# Side-chain swaps in a minibinder against the NrdR ATP-cone domain

The target was the ATP-cone domain of the transcriptional repressor NrdR from Streptomyces coelicolor. Its binding site was largely helical, with contributions from strands and loops.

Target sequence: LMVVKRSGVTEPFSRTKVINGVRKACQGRPVTEDALAQLGQRVEEAVRATGSAELTTHDVGLAILGPLQELDLVAYLRFASVYRAFDSLED

Starting 91-residue minibinder: MTEEEVGDLFVKVIQKRVDEKNAKEGLTREKKLSLAEIYAYQLVDSILKFGEEVENGGPGLEYIKDAPGPPVSEATLDRIRDYAIKKYANQ

Predicted complex (target, then binder):
């Protein structure tokens, strides 16, 4: 499974990079390393279940949002603000 | 999500923090409203600080820093904060 960055560069999917990004979003929050590891596993399973050979970093971010909202709402809001998951308008 | 939907999530965060403080200390309605405002400002600050950290490319942010566009603006977060404070106060 490959991740395509906005630059066009590809790299292998990394559960560790998912966990690291979520850990940052959870800074100061009552979230354990075990919960982060479980979220990383859940995200990896979801992205691999699509059967796709490639994902964008945007697709990875979308796959993180749901599990993160269940884990910690503050971390979710931080993360979502970077991924522009807040639709500021009705288009 | 719309700004109102995000604002409703802000209210959930704020309500939880106020309820936790109230359970420990017993709060008047006046203190609850004052804390709700403080907590709403703190939530925006933490979201903005996280976005700043992502733009600066801190450690552990390799997938997050490839986000598809600029973070949600401070002006948008300010509107959402003000909505959440007002909605909390009208409960």
């Amino acid at each position: 499974l490959m991740v395509v960055k906005r630059s066009g560069v590809t790299e292998p999917f990394s559960r560790t990079k998912v966990i690291n990004g979520v850990r940052k979003a959870c800074q100061g929050r009552p979230v354990t390393e075990d919960a982060l590891a479980q979220l990383g596993q859940r995200v990896e399973e979801a992205v691999r279940a699509t059967g796709s050979a490639e994902l964008t970093t945007h697709d990875v971010g979308l796959a993180i949002l749901g599990p993160l909202q269940e884990l910690d709402l503050v971390a979710y809001l931080r993360f979502a603000s970077v991924y522009r998951a807040f639709d500021s308008l009705e288009d | 999500m719309t700004e109102e939907e995000v604002g409703d999530l802000f209210v959930k965060v704020i309500q939880k923090r106020v309820d936790e403080k109230n359970a420990k200390e017993g709060l008047t309605r006046e203190k609850k409203l004052s804390l709700a405002e403080i907590y709403a400002y703190q939530l925006v600050d933490s979201i903005l600080k996280f976005g700043e950290e992502v733009e600066n490319g801190g450690p552990g942010l390799e997938y997050i820093k490839d986000a598809p566009g600029p973070p949600v603006s401070e002006a948008t977060l300010d509107r959402i904060r003000d909505y959440a404070i007002k909605k909390y106060a009208n409960q």

At the outset, binder helices 1 and 2 covered the target's hydrophobic L73, V74 and L77. Helix 3 lay among target K17, T57 and Y83, while several binder segments surrounded target F86.

All complexes were modeled, and the binding outcomes were predicted from them rather than measured. Each variant was built on and compared with the template, meaning the best design so far.

## E3V

The swap E3V left predicted binding about the same. In helix 1, the glutamate had no steady partner, whereas valine reached target L89. This hydrophobic contact with a target loop brought no evident benefit, and the starting design remained the template.

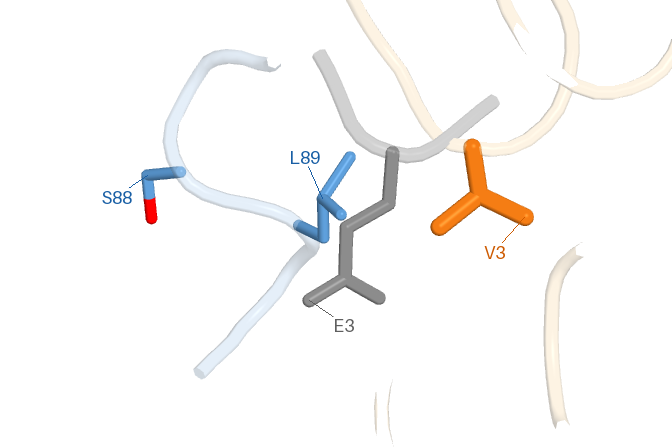
E3V beside target S88 and L89, with the old side chain gray, the new one orange and target residues blue. Only one of the repeated predictions is pictured each time, with dashes for its possible hydrogen bonds; the text counts only contacts that most of the models share.

## Y63L and P68M

Together, Y63L and P68M were superior by the score, and both entered the template. Leucine in helix 3 kept the tyrosine's contacts with target K17, V18 and V60 and added T57, giving up V3, S14 and a hydrogen bond to Y83. In the following loop, methionine traded proline's contact with target H58 for V82 and a backbone hydrogen bond to R6. A more compact hydrophobe or a freer backbone may have helped, but neither swap was isolated.

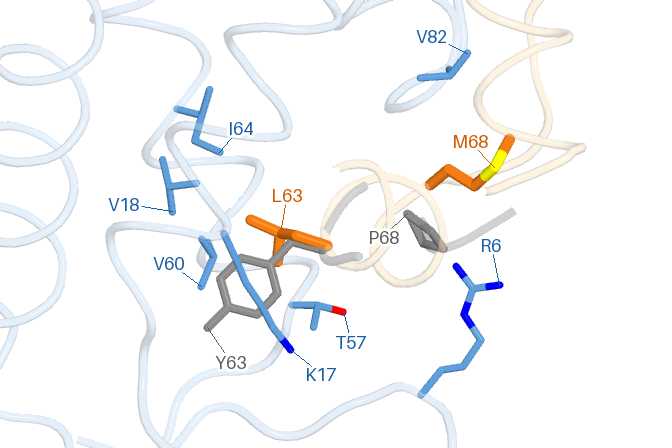
Y63L and P68M with target R6, K17, V18, T57, V60 and V82.

## F50W and L63E

With F50W and L63E, predicted binding was weaker. Tryptophan in helix 2 preserved the packing against target K24, A25 and R78 and added a hydrogen bond to the R78 backbone. Glutamate formed a salt bridge with target K17, but lost V18, T57 and V60 and sat near the like charge of E11. Putting a charge into that partly hydrophobic patch seemed the likelier cost.

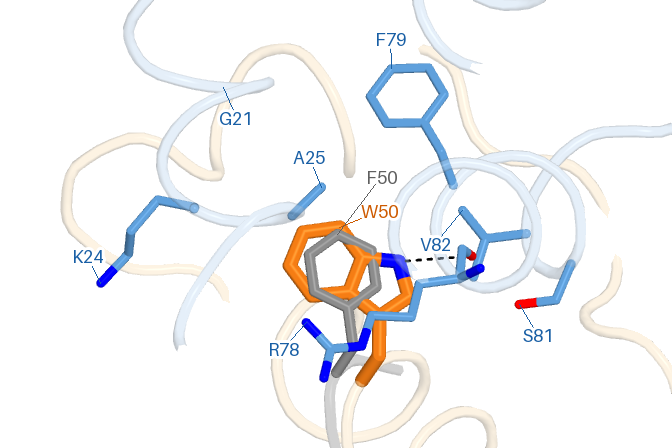
F50W among target K24, A25, R78 and their neighbors.

## I47L and T76Y

The variant carrying I47L and T76Y was slightly inferior by the score. Leucine in helix 2 still met target L77 and R78 and extended to S81. In helix 4, threonine had only grazed target F86, while tyrosine lay against F86 and S88 and hydrogen-bonded to the D87 backbone. Losses elsewhere, including binder M68 against target V82, may have offset these gains.

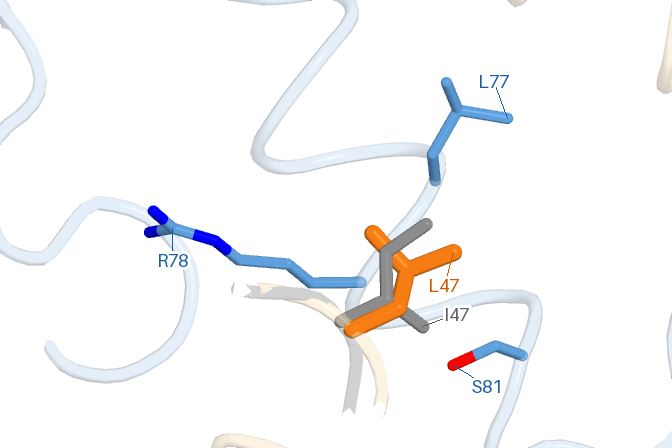
I47L with target L77, R78 and S81.

## V6F and D66E

Combining V6F with D66E was computed to be unfavorable. Phenylalanine in helix 1 added target L77 and S81 to the valine's F86 contact, although binder L43 and I47 lost their respective contacts with target V74 and L77. In helix 3, glutamate stayed beside target K5, R6 and T57 but lacked the aspartate's hydrogen bond to T57. With the charge unchanged, the extra methylene may have spoiled that geometry.

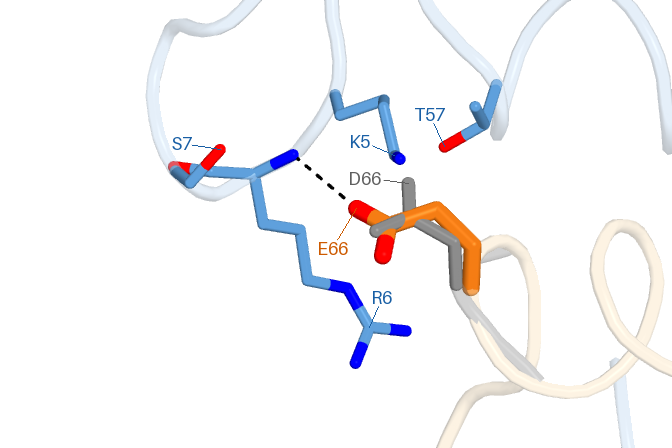
D66E beside target K5, R6, S7 and T57.

## K12Q and G69F

K12Q with G69F made little difference to the score. Glutamine in helix 1 merely brushed target L73, as lysine had. Phenylalanine kept the loop glycine's backbone bond to target V82 and added contacts with H58 and Y83. There was apparently room for a ring here, but the pair was not retained.

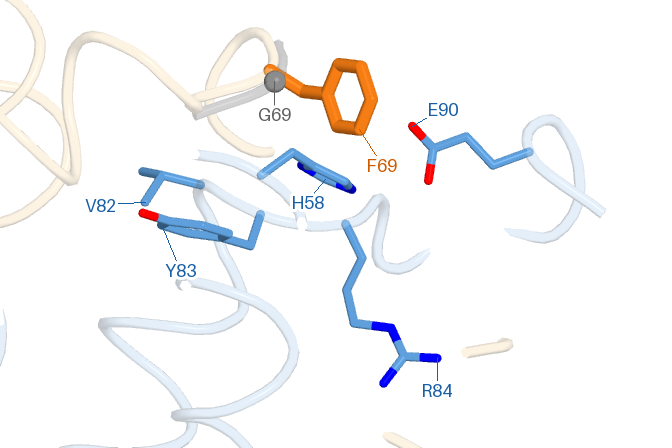
G69F with target H58, V82, Y83 and R84.

## L43M

On its own, L43M weakened predicted binding. The helix 2 leucine had rested against target V74, whereas methionine lost that contact and only skimmed L77. Both residues are hydrophobic and similar in size, so the branched shape of leucine probably fitted this surface better than a flexible, unbranched chain.

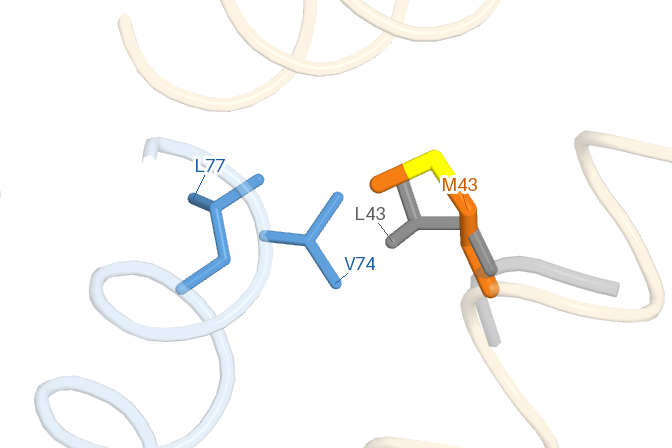
L43M opposite target V74 and L77.

## E3L and P71N

The pair E3L and P71N was computed to be roughly neutral. Leucine reached target L89 but lacked the backbone bond to D87 that glutamate made in this template. Asparagine, like the loop proline, hardly engaged target S81 and V82. Neither side chain appeared to contribute much.

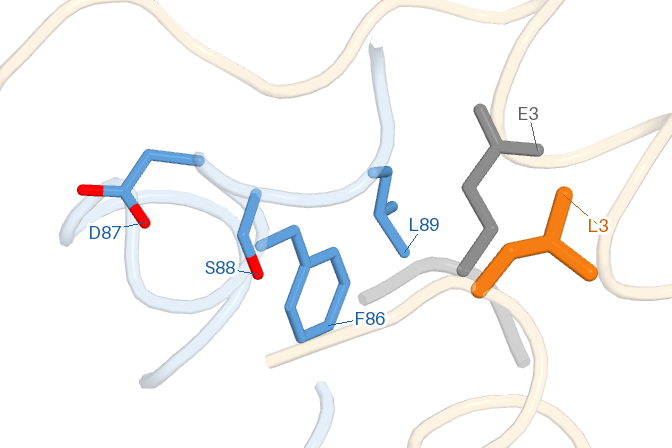
E3L alongside target F86, D87, S88 and L89.

## E53Y and I80F

Introducing E53Y and I80F gave a variant inferior by the score. Tyrosine in helix 2 replaced a marginal contact with target Q27 by packing against K24, and phenylalanine in helix 4 met target F86 as isoleucine had. Meanwhile, binder G60 lost its backbone bond to target G21, and binder E62 its salt bridge to target K17. The added bulk may have disturbed the start of helix 3.

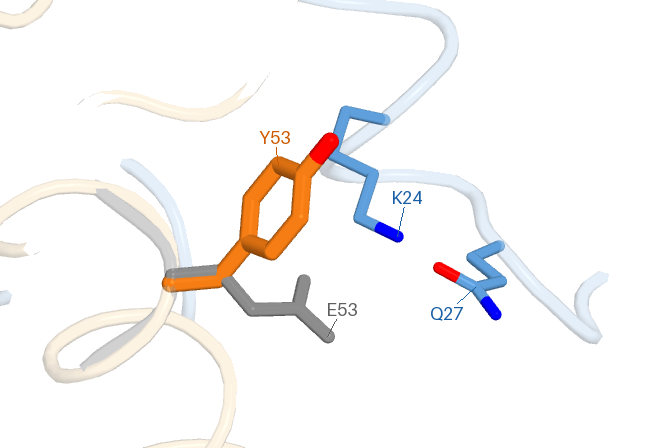
E53Y near target K24 and Q27.

## V6W and P71V

Predicted binding was essentially unchanged by V6W and P71V. Tryptophan spread from target F86 onto L77, A80 and S81, and the new loop valine made firmer contact with target V82 than proline had. Binder M1 and L9 both lost target Y76, perhaps cancelling any gain. Tolerance of so large a ring also suggested that D66E had been the liability when paired with V6F.

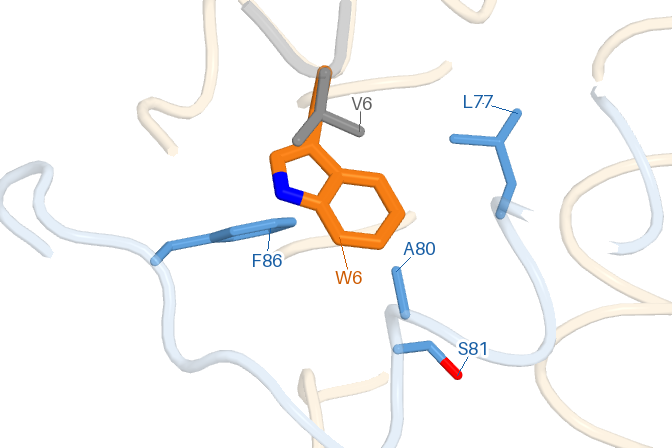
V6W with target L77, A80, S81 and F86.

## T2V and V72S

The loop swaps T2V and V72S scored about level with the template. Position 2 touched target L89 with either residue. Serine at 72 retained the backbone bond to target S81 and the F86 contact, replacing valine's packing against S81 with hydrogen bonds to the S81 and F86 backbones. Polar contacts seemed able to substitute for hydrophobic ones here.

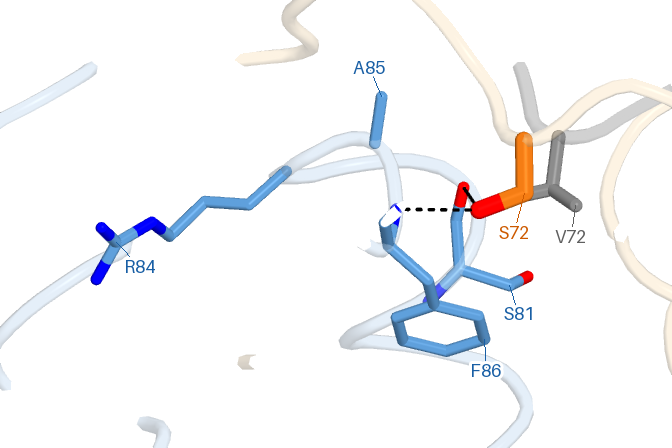
V72S beside target S81, R84, A85 and F86.

## E3Y and M68T

Little changed in predicted binding with E3Y and M68T. Tyrosine exchanged the backbone bond to target D87 for contact with L89. Threonine preserved the methionine's backbone bond to target R6 and its V82 contact, and also reached Y83. Methionine itself therefore looked dispensable, though it stayed in the template.

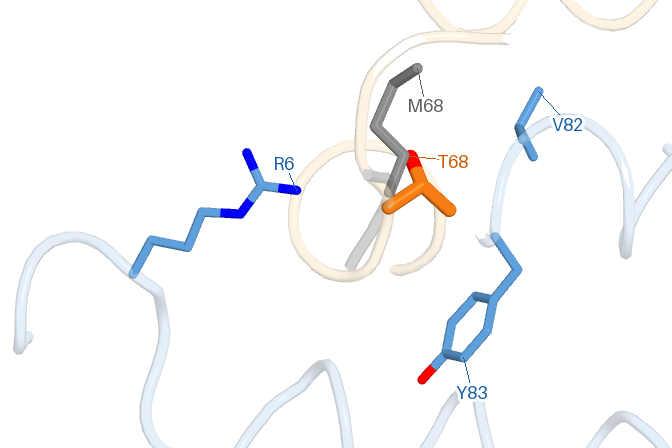
M68T with target R6, V82 and Y83.

## G60E and A67Y

G60E and A67Y together were computed to be unfavorable. Glutamate kept the loop's backbone bond to target G21 and added contact with N20. In helix 3, alanine had sat against target T57 and Y83; tyrosine instead met R6, T57 and H58, and neighboring binder D66 lost a backbone hydrogen bond to target R6. Crowding at 67 was plausible, though losing the flexible glycine could also have mattered.

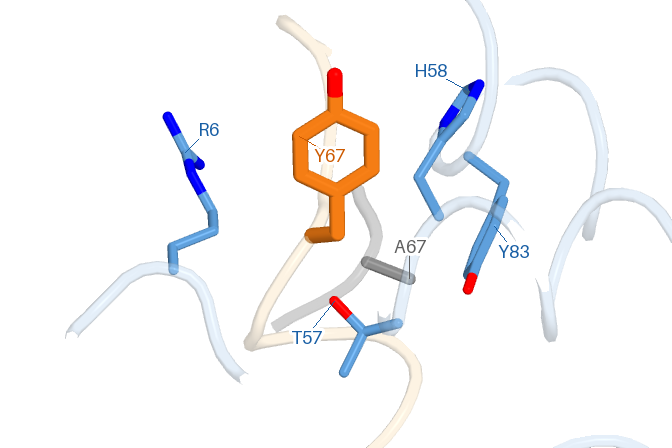
A67Y among target R6, T57, H58 and Y83.

## I64M and A67H

Predicted binding became weaker with the helix 3 swaps I64M and A67H. Methionine added target K24 to the isoleucine's G21 and F79 contacts. Histidine kept the alanine's partners, target T57 and Y83, and gained hydrogen bonds to them. These local gains did not explain the result, although the larger residues may have shifted the binder, since its I47 lost target L77.

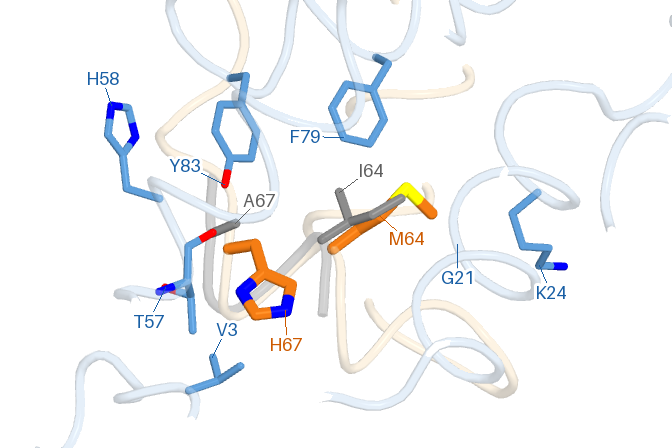
A67H and I64M with target G21, K24, T57, H58, F79 and Y83.

## A67G and P70E

A67G with P70E made predicted binding stronger, and this variant became the template. Glycine gave up alanine's packing but formed backbone hydrogen bonds to target T57 and H58, while binder L63 gained one to target Y83. Loop position 70 remained peripheral, with glutamate only grazing target S81, V82 and A85. Removing the methyl group probably let helix 3 settle closer, although a contribution from P70E could not be excluded.

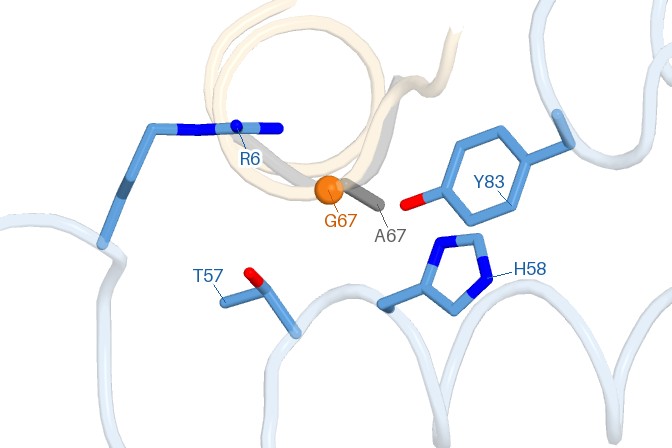
A67G beside target R6, T57, H58 and Y83.

## L43W and G67I

The L43W and G67I variant was far inferior by the score. Leucine had contacted target V74 and glycine had bonded to target T57 and H58, but the new complex could not be placed reliably, so its contacts could not be read. Both swaps added bulk at positions that already looked sensitive, and either might have obstructed docking.

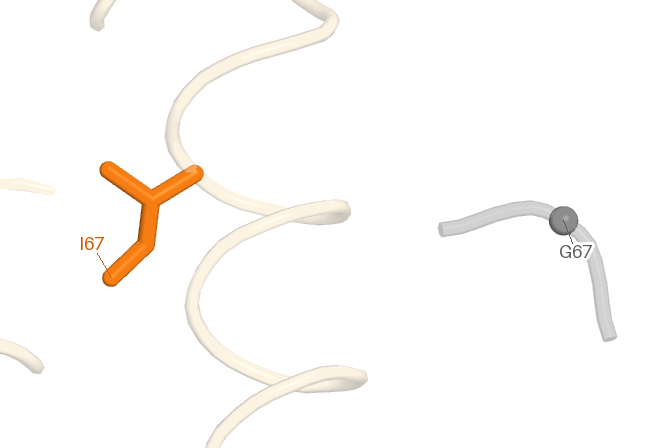
G67I with the old binder overlaid on the new pose, where no target residue was near enough to draw.

## M1I and V72N

Swapping in M1I and V72N had no appreciable effect on the score. At the N-terminus, isoleucine kept target F86 and the backbone bond to D87 but lost Y76. Asparagine replaced valine's packing against target S81 with hydrogen bonds to the backbones of S81, R84 and F86. As with serine, this looked like an even exchange.

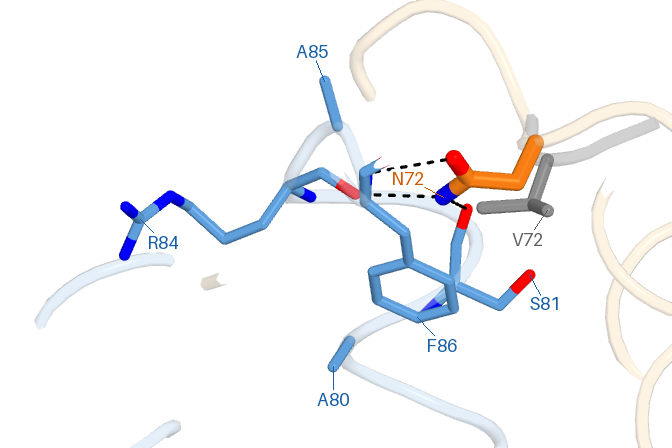
V72N with target S81, R84, A85 and F86.

## V6L and E70L

V6L plus E70L was computed to be about neutral. Leucine at 6 met target F86 just as valine had, and leucine at 70 stayed on the fringe, near target S81 and R84. The charge at 70 thus seemed unimportant, which pointed indirectly to glycine as the useful half of A67G and P70E.

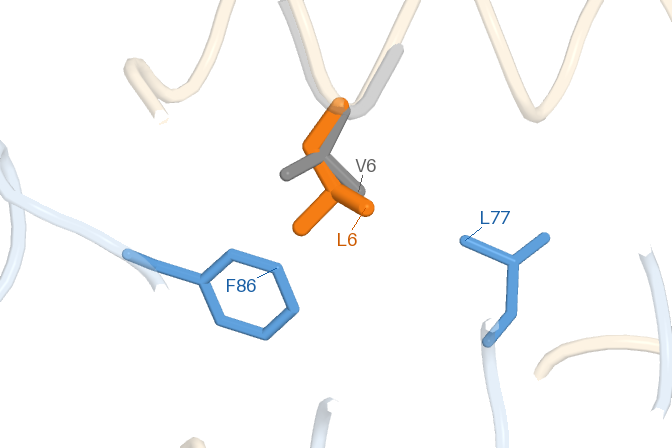
V6L near target L77 and F86.

## I64V

The single swap I64V was slightly superior by the score and was kept. Valine maintained contact with target G21 and F79, while the isoleucine's packing against Y83 gave way to a backbone hydrogen bond. Binder M68 also gained a backbone bond to target Y83. Trimming the side chain may have eased the approach of helix 3, consistent with the weaker prediction for the pair containing I64M.

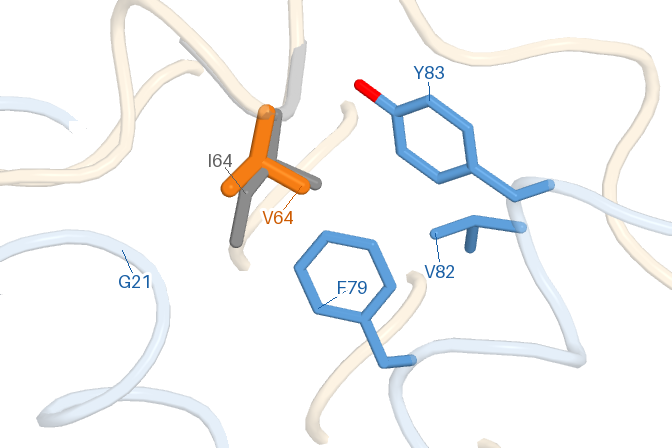
I64V among target G21, F79, V82 and Y83.

## The design with Y63L, I64V, A67G, P68M and P70E

The best design carried these five swaps. It was far superior to the start by the score, and its interface was predicted with confidence.

Final sequence: MTEEEVGDLFVKVIQKRVDEKNAKEGLTREKKLSLAEIYAYQLVDSILKFGEEVENGGPGLELVKDGMGEPVSEATLDRIRDYAIKKYANQ

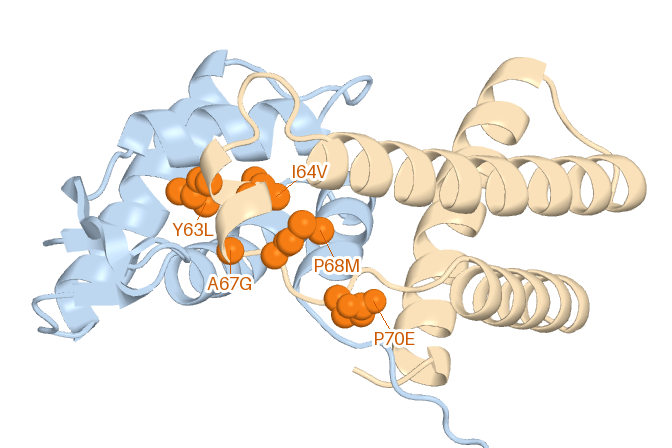
The final complex, with the target pale blue, the binder pale orange and side chains differing from the start as orange spheres.

## What the target wanted from a binder

The predictions favored a compact helix 3 face whose backbone could hydrogen-bond to target T57, H58 and Y83. On the binder, that meant glycine at 67, a small branched hydrophobe at 64, leucine at 63 against target K17 and V60, and the short aspartate at 66 bonded to target R6 and T57. Methionine or threonine served at 68.

The modeled interface also rested on hydrophobic packing. Binder L9, F10, V13, L43 and I47 covered the target's L73, V74 and L77 patch, with leucine preferred over methionine at 43. Binder F50 lay against target K24, A25 and R78, and binder M1, V6, V72, L77 and I80 enclosed target F86.

Binder positions 3, 6, 70, 71 and 72 tolerated varied side chains, and extra contacts there brought no clear predicted gain. Mostly on the evidence of paired swaps, the predictions argued against bulk at 43, 64 and 67, a negative charge at 63 and a longer acid at 66.